The target is general odorant-binding protein 99a-like from Photinus pyralis.

Target sequence: MKNFILLSVVFCTSSAFRFIVNPLYAKSWDAMLDVHREECILESGVNRIEATTSVLTMNLPEDPQFKCFAKCVFQKWGFYDPITNSIDVDKITNSVMGVQKSVVEECFQQYINEVNQCEKVFSVVTCAISKLQSSLI

Starting antibody Fv, numbered sequentially along each chain: VH: EVQLQQSGTVLARPGASVKMSCKASGYTDDIYEMHWVKQRPGQGLEWIGTIFMDKGIISYNQKFKGKAKLTAVTSASTAYMEVSSLTNEDSAVYYCTRDSFRDFPGMQYWGQGTSVTVSS VL: DVLMTQTPLSLPVSLGDQASISCRSSQSVRLGGLFYLLEWYLQKPGQSPKLLIYKASNRYSGVPDRFSGSGSGTDFTLKISRVEAEDLGVYYCFQGLEPSTFGGGTKLEIK

Here is the predicted structure of the unmutated complex.
């Protein structure tokens, strides 16, 4: 019993955030990535398979390169300003299908003190998607 | 290339049910969606619903909720539609059509259609 | 639900004419801040529908350049610069939001 529990914990904590959302939302979010995907792959060094499949499948990896990929696209979209360490909530809610202003504000405030900007953006993203997730999982 | 092969013509009586199939061959991706479309003789196209094969999520046209039931066997690359409590209004050609995985390129692949005739 | 209204219902033409088909939606069919999820299909007699245009203005592979799609907001147009015999059939617009809907169709036929 003890060995199976340890093995299960290792496999569960080493993979990715898995979400179930409206598939139209996931497809629209992936289409948004396409505008800056190549530029942000080069900037972050993220694995190309992760950058091309993660949002469509809603399996978001937790490696540092993917987190910095997320920050890069948020910056290119004008959602995140690394100089002021701030987000444009109105631009996010007007551009990103399915996302509510209160959720974005709440998630950003939760990670306001995170000093690693890649970690901050990724944590805000996963927080917001978690609050949107269907209860059917 | 993706090809969609639909099951054959159905002659049915009122009150019965029919279950038809749509088998995809060629390039198979685990992340895709299958639409079902109705066309009565001499009439236009009518969207019935969509099954999202990755997670099994289904979206129905409200008109067809309870009338049509979409299912799939992903390992066999096959989608199914069951139409229940048949009436003359259900006499139609039913198409399956597959939307491509990425870039919203539209419904590129269409089955040949399954003709259903409900006779009194 | 988004209502898709096509006009005209029937469009008689001579071969070589320019043809124009209108599709109007009851509300925006823009996908987020990206593009219009608006498509055009042609169904020839006895055949399955075929994709012509996606994202309002992009021609699908193999579609002749005499076909063009345009529009924004709720008003969309399919134009055929020089109608050929192979273009005859019924044209449908389609919006791919949830729930998806087809327009009522426009029959392109010889005058």
């Amino acid at each position: 019993m003890k060995n199976f529990i340890l093995l299960s914990v290792v496999f569960c904590t080493s993979s990715a955030f898995r979400f179930i959302v409206n598939p139209l939302y996931a497809k629209s979010w992936d289409a948004m990535l396409d505008v800056h995907r190549e530029e942000c792959i080069l900037e972050s060094g993220v694995n190309r398979i992760e950058a091309t499949t993660s949002v469509l499948t809603m399996n978001l990896p937790e490696d540092p390169q993917f987190k910095c990929f997320a920050k890069c696209v948020f910056q290119k979209w004008g959602f995140y300003d690394p100089i002021t360490n701030s987000i444009d909530v109105d631009k996010i809610t007007n551009s990103v299908m399915g996302v509510q202003k209160s959720v974005v504000e709440e998630c950003f405030q939760q990670y306001i003190n995170e000093v690693n900007q890649c970690e901050k953006v990724f944590s805000v993203v996963t927080c917001a998607i978690s609050k949107l997730q269907s209860s059917l999982i | 290339e993706v090809q969609l092969q639909q099951s054959g013509t159905v002659l049915a009586r009122p009150g019965a049910s029919v279950k038809m199939s749509c088998k995809a061959s060629g390039y198979t991706d685990d992340i895709y969606e299958m639409h079902w479309v109705k066309q009565r003789p001499g009439q236009g196209l009518e969207w019935i619903g969509t099954i999202f094969m990755d997670k099994g999520i289904i979206s129905y046209n409200q008109k067809f909720k309870g009338k049509a039931k979409l299912t799939a066997v992903t390992s066999a690359s096959t989608a199914y539609m069951e139409v229940s409590s048949l009436t003359n209004e259900d006499s139609a050609v039913y198409y399956c059509t597959r939307d491509s995985f990425r870039d919203f390129p539209g419904m590129q692949y269409w089955g040949q259609g399954t003709s259903v005739t409900v006779s009194s | 639900d988004v209502l898709m209204t096509q006009t005209p219902l029937s469009l008689p033409v001579s071969l070589g004419d320019q043809a124009s088909i209108s599709c109007r939606s009851s509300q925006s069919v823009r996908l987020g801040g990206l593009f219009y999820l608006l498509e055009w299909y042609l169904q020839k007699p006895g055949q399955s529908p075929k994709l012509l245009i996606y994202k309002a203005s992009n021609r699908y592979s193999g579609v002749p350049d005499r076909f063009s799609g345009s529009g924004s907001g709720t008003d969309f147009t399919l134009k055929i610069s020089r109608v050929e015999a192979e273009d005859l059939g019924v044209y449908y617009c389609f919006q791919g939001l949830e729930p998806s809907t087809f327009g009522g169709g426009t029959k392109l036929e010889i005058k």

All structures and outcomes here come from computation, with no experimental measurement.

## Candidate 1: light p.Gly96Gln

Light Gly96, in CDR-L3, only grazes target Leu24. With glutamine here, the antibody is expected to be a weaker binder.

Gln96 just reaches target Leu24 and Met97, while contacts shift elsewhere. Heavy Asp103 moves away from target Asp34 and gains a backbone hydrogen bond to target Lys27. Light Gly32 bonds to the target's Ser95 backbone and light Leu34 meets target Val35, but light Leu31 loses target Met97. The added bulk may force a poorer overall fit, and glycine stays.

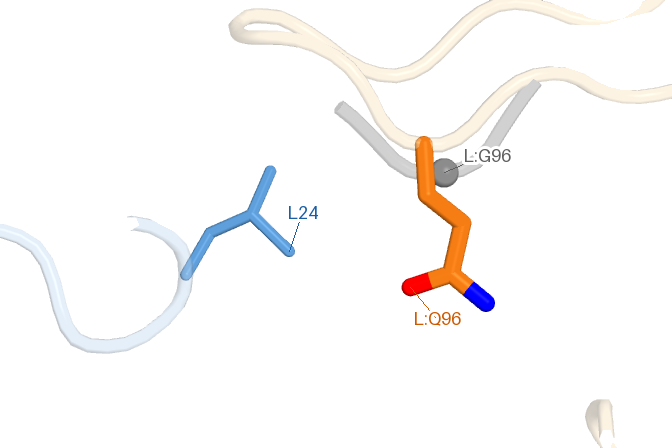
Light p.Gly96Gln near target Leu24, with the old binder laid onto the new pose, the old side chain gray, the new one orange and the target blue. Only one of the repeated predictions is pictured each time, with dashes for its possible hydrogen bonds; the discussion ignores those that don't recur across predictions.

## Candidate 2: light p.Leu37Phe

Light Leu37, in CDR-L1, also brushes target Leu24. Phenylalanine scores about the same and is not kept.

The ring makes no more of that contact, which may explain the tie. Elsewhere, light Gly33 gains a backbone hydrogen bond with target Ser95, and heavy Asp103 separates from target Asp34, without net benefit.

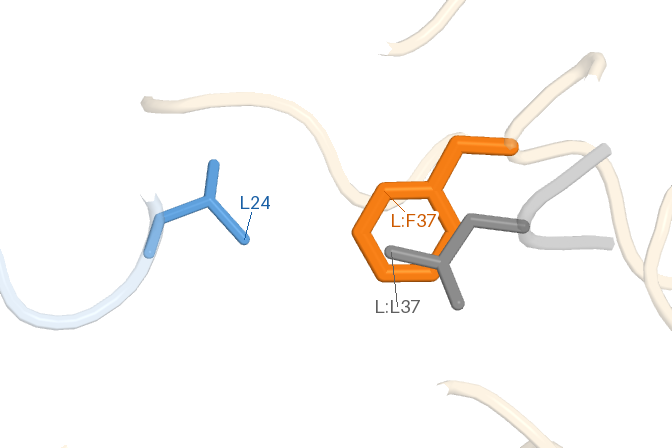
Light p.Leu37Phe beside target Leu24.

## Candidate 3: light p.Leu97Glu

This mutation puts a negative charge in CDR-L3, where light Leu97 has marginal contact with target Leu24. It is predicted to impair binding.

The complex can no longer be placed reliably, so its contacts are unknown. A carboxylate may be poorly suited to this nonpolar neighbor. Leucine remains.

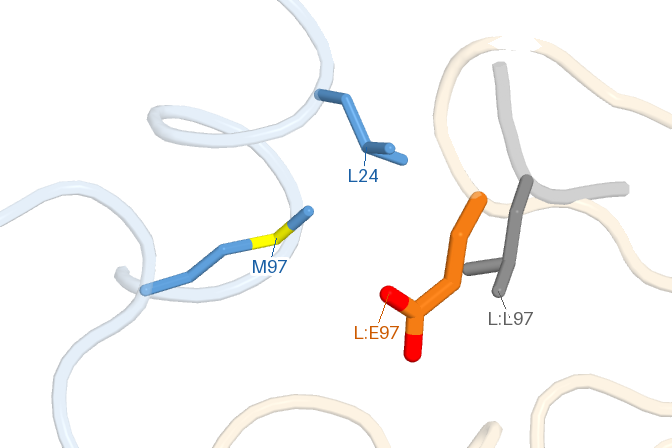
Light p.Leu97Glu with target Leu24 and Met97.

## Candidate 4: heavy p.Ser100Asn

Heavy Ser100, in CDR-H3, lies just within reach of target Lys27. Asparagine leaves predicted binding essentially unchanged.

Its contact with the lysine is equally faint, suggesting that the amide finds nothing useful to do. Serine is retained.

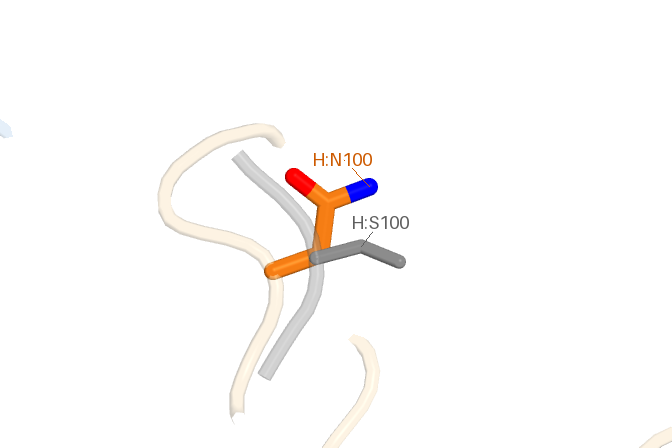
Heavy p.Ser100Asn, with no target residue close enough to draw.

## Candidate 5: heavy p.Phe101Leu

Next along CDR-H3, heavy Phe101 rests against target Leu56. The leucine candidate is far inferior by the score and is dropped.

No dependable pose emerges. Both residues are hydrophobic, so shape is a plausible cause: the shorter, branched leucine may fit poorly where the ring sits.

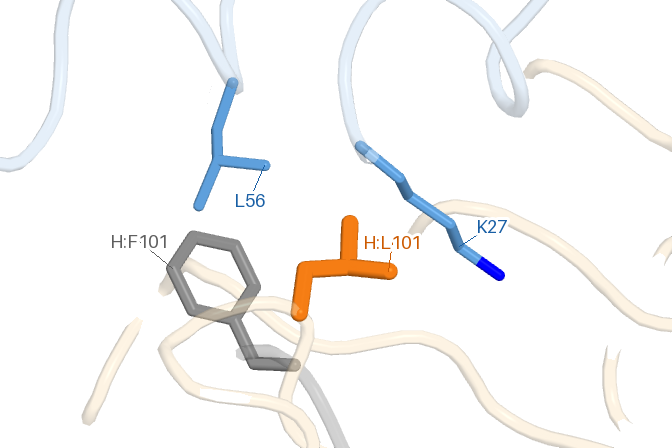
Heavy p.Phe101Leu with target Lys27 and Leu56.

## Candidate 6: heavy p.Ile57Ala

Heavy Ile57, in CDR-H2, nestles against target Ile20 and Pro23. Trimming it to alanine is expected to give a much weaker binder.

The resulting pose is uncertain. A lone methyl group probably cannot cover the hydrophobic patch that isoleucine spans, and the starting design stands.

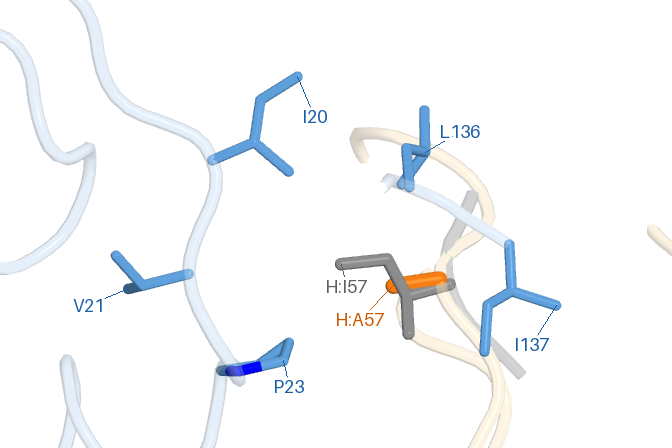
Heavy p.Ile57Ala with target Ile20, Val21, Pro23, Leu136 and Ile137.

## Candidate 7: light p.Gly33Asn

Light Gly33, in CDR-L1, skims target Ser95. Asparagine here is predicted to improve binding.

Asn33 forms a hydrogen bond to the backbone of target Asn94. Loops often expose backbone polar groups, and pairing with one is the likely benefit. This becomes the best design so far.

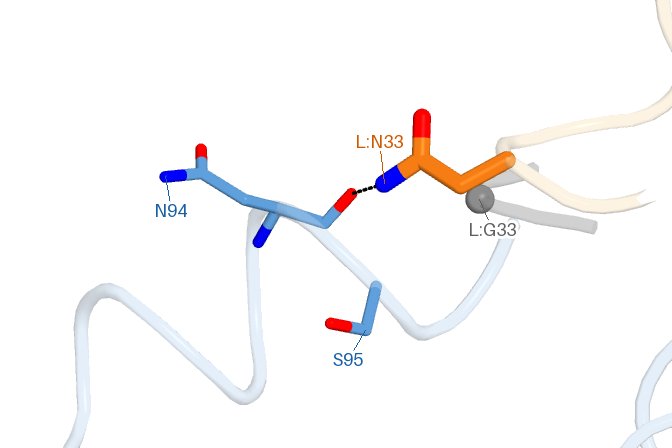
Light p.Gly33Asn beside target Asn94 and Ser95.

## Candidate 8: heavy p.Asp54Gly

Heavy Asp54, in CDR-H2, makes only glancing contact with target Thr57. With glycine, the candidate is far inferior by the score to the best design so far.

There is no reliable pose, and so faint a contact does not explain so large a loss. Glycine might loosen the loop that carries heavy Phe52 and Ile57. Aspartate stays.

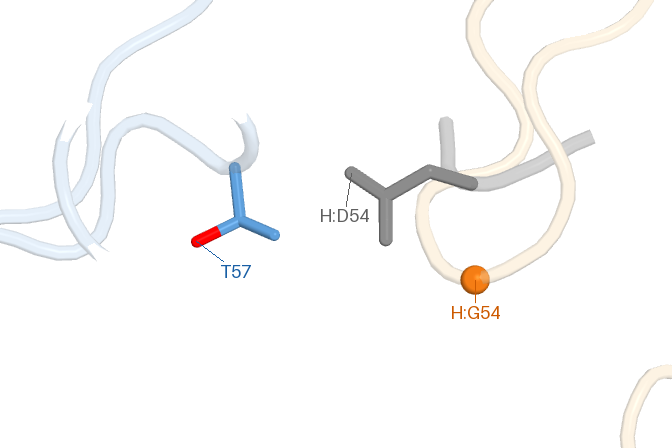
Heavy p.Asp54Gly near target Thr57.

## Candidate 9: heavy p.Ile31Trp

In the best design so far, heavy Ile31 of CDR-H1 leans on target Thr57. Tryptophan is expected to give a comparable binder.

The indole touches both Leu56 and Thr57 of the target, but the cost of accommodating it may offset the extra contact. It is not carried forward.

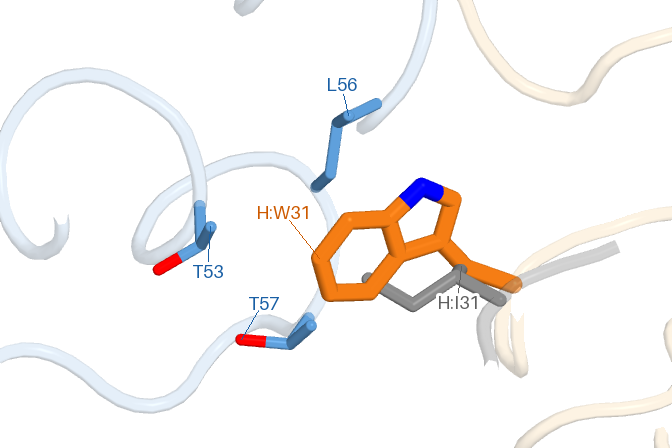
Heavy p.Ile31Trp with target Thr53, Leu56 and Thr57.

## Candidate 10: heavy p.Phe101Tyr

Heavy Phe101 now sits against target Pro23, Lys27 and Leu56. Adding a hydroxyl to its ring makes little difference to the score.

Tyr101 keeps only the Leu56 contact. Unlike leucine, it preserves the ring's shape and reach, which may be why it is tolerated. The mutation is not adopted.

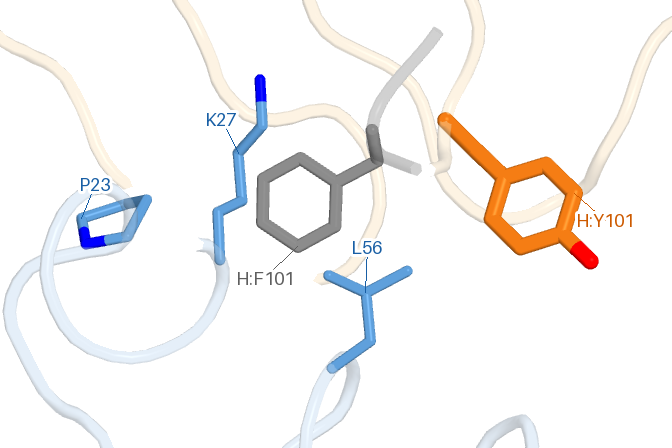
Heavy p.Phe101Tyr with target Pro23, Lys27 and Leu56.

## Candidate 11: heavy p.Asp99His

Heavy Asp99, in CDR-H3, has slight contact with target Lys27. Histidine is predicted to impair binding.

His99 touches the lysine just as lightly, so contacts alone give no explanation. The aspartate, which is kept, may attract the positive charge from a distance or support the loop.

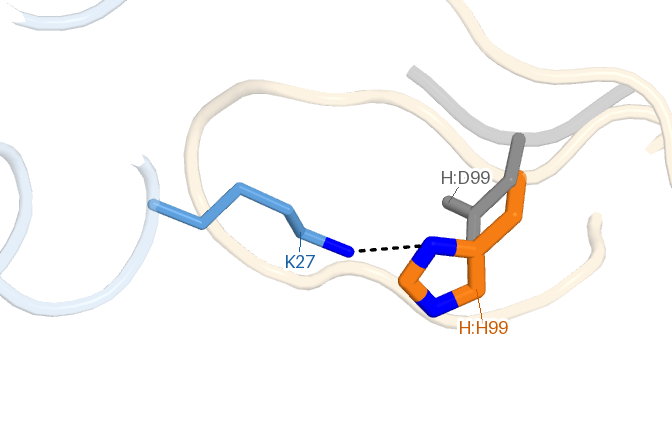
Heavy p.Asp99His near target Lys27.

## Candidate 12: heavy p.Ser100Thr

This mutation adds a methyl group to heavy Ser100, on the fringe of target Lys27. The candidate is about level by the score.

Thr100 has no persistent target contact. Together with the asparagine result, this suggests that the side chain contributes little to the interface. Serine stays.

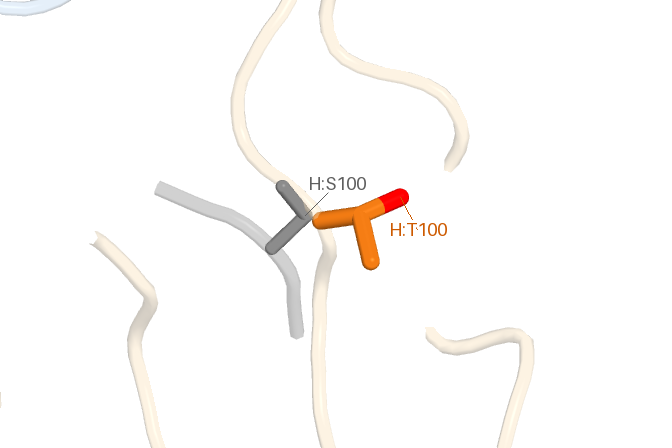
Heavy p.Ser100Thr, with no target residue near enough to show.

## Candidate 13: heavy p.Phe101Met

Here a flexible thioether replaces the heavy Phe101 ring that contacts target Pro23, Lys27 and Leu56. The candidate is expected to be a much stronger binder.

Met101 lies against target Lys27 and Leu56, and heavy Ile31 gains contact with target Thr53. Long and unbranched, methionine may settle into a space that the two rings fit adequately and leucine fits badly. It joins light Asn33 in the best design so far.

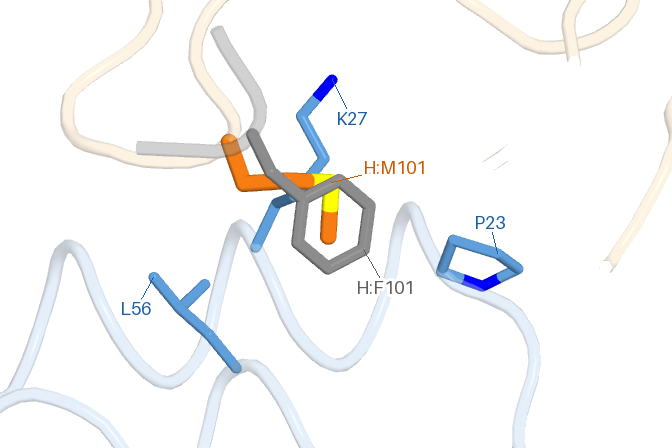
Heavy p.Phe101Met with target Pro23, Lys27 and Leu56.

## Candidate 14: light p.Gly32Met

Light Gly32, in CDR-L1, scarcely reaches target Met97. The methionine candidate is superior by the score and becomes the best design so far.

The new side chain presses against target Ser95 and Met97. Heavy Met101 also picks up target Pro23, and heavy Phe104 picks up target Ala31. In exchange, light Leu31 loses target Leu24, light Leu34 loses target Ser28, and light Asn33 gives up its hydrogen bond. The new packing apparently outweighs these losses.

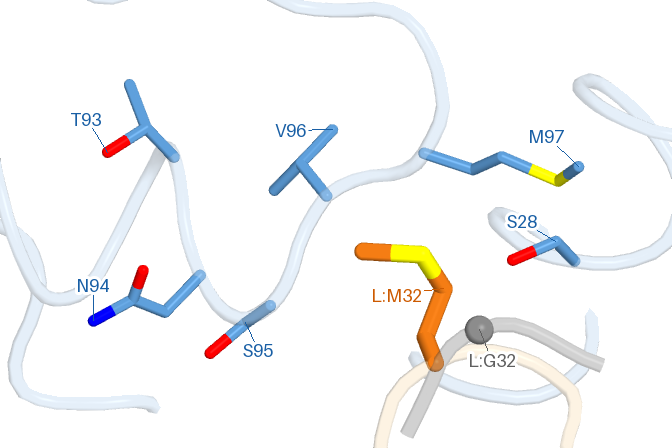
Light p.Gly32Met with target Ser28 and the stretch from Thr93 to Met97.

## Candidate 15: light p.Leu31Ile

Light Leu31, in CDR-L1, contacts target Ser28 and Met97. Its isomer isoleucine is predicted to impair binding.

Ile31 keeps target Met97 but trades Ser28 for Leu24, and light Asn33 regains its bond to target Asn94. Branching nearer the backbone may strain the loop, though the contacts do not settle the cause. Leucine stays.

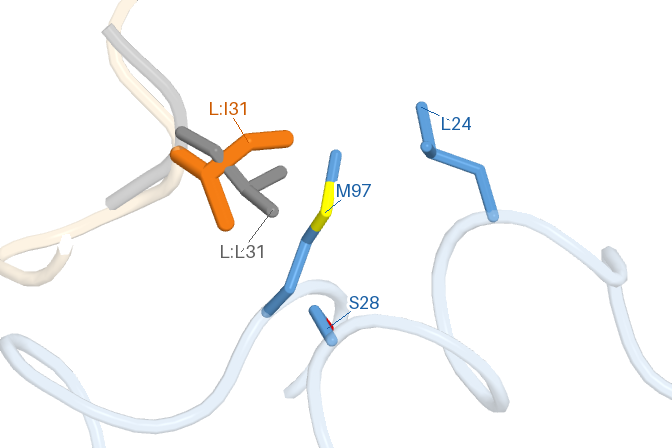
Light p.Leu31Ile with target Leu24, Ser28 and Met97.

## The resulting design

The best design overall combines light p.Gly33Asn, heavy p.Phe101Met and light p.Gly32Met. It is expected to be a much stronger binder than the start, and its interface is confidently predicted.

Final sequence: VH: EVQLQQSGTVLARPGASVKMSCKASGYTDDIYEMHWVKQRPGQGLEWIGTIFMDKGIISYNQKFKGKAKLTAVTSASTAYMEVSSLTNEDSAVYYCTRDSMRDFPGMQYWGQGTSVTVSS VL: DVLMTQTPLSLPVSLGDQASISCRSSQSVRLMNLFYLLEWYLQKPGQSPKLLIYKASNRYSGVPDRFSGSGSGTDFTLKISRVEAEDLGVYYCFQGLEPSTFGGGTKLEIK

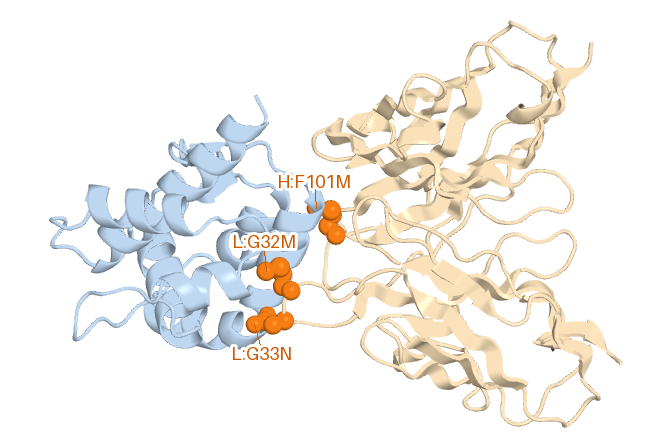
The whole final complex, with the target pale blue, the binder pale orange and the mutated side chains as orange spheres.

The predictions favor broad hydrophobic contact with the target's helices. Heavy Phe52 and Ile57 cover target Pro23, heavy Phe104 spans target Leu24, Lys27, Ser28 and Ala31, and heavy Ile31 meets target Thr53 and Leu56. At heavy position 101, flexible methionine is preferred to either ring tried. Beside the target's Asn94 to Met97 loop, the favored light residues are Leu31, Met32 and Asn33, although the last lacks its hydrogen bond in the final model.

Polar contacts, none tested by mutation, complete the interface. Heavy Glu33 and Arg102 form salt bridges with target Lys27 and Asp30, respectively. Heavy Lys55 hydrogen-bonds to target Thr57 and Asn59, and light Glu98 to target Asn22.

Extra bulk at heavy 31, heavy 100 or light 37 brings no predicted gain. The predictions argue against alanine at heavy 57, leucine at heavy 101 and isoleucine at light 31. They also favor keeping heavy Asp54 and Asp99 and light Gly96 and Leu97: even a residue that hardly meets the target can be costly to replace.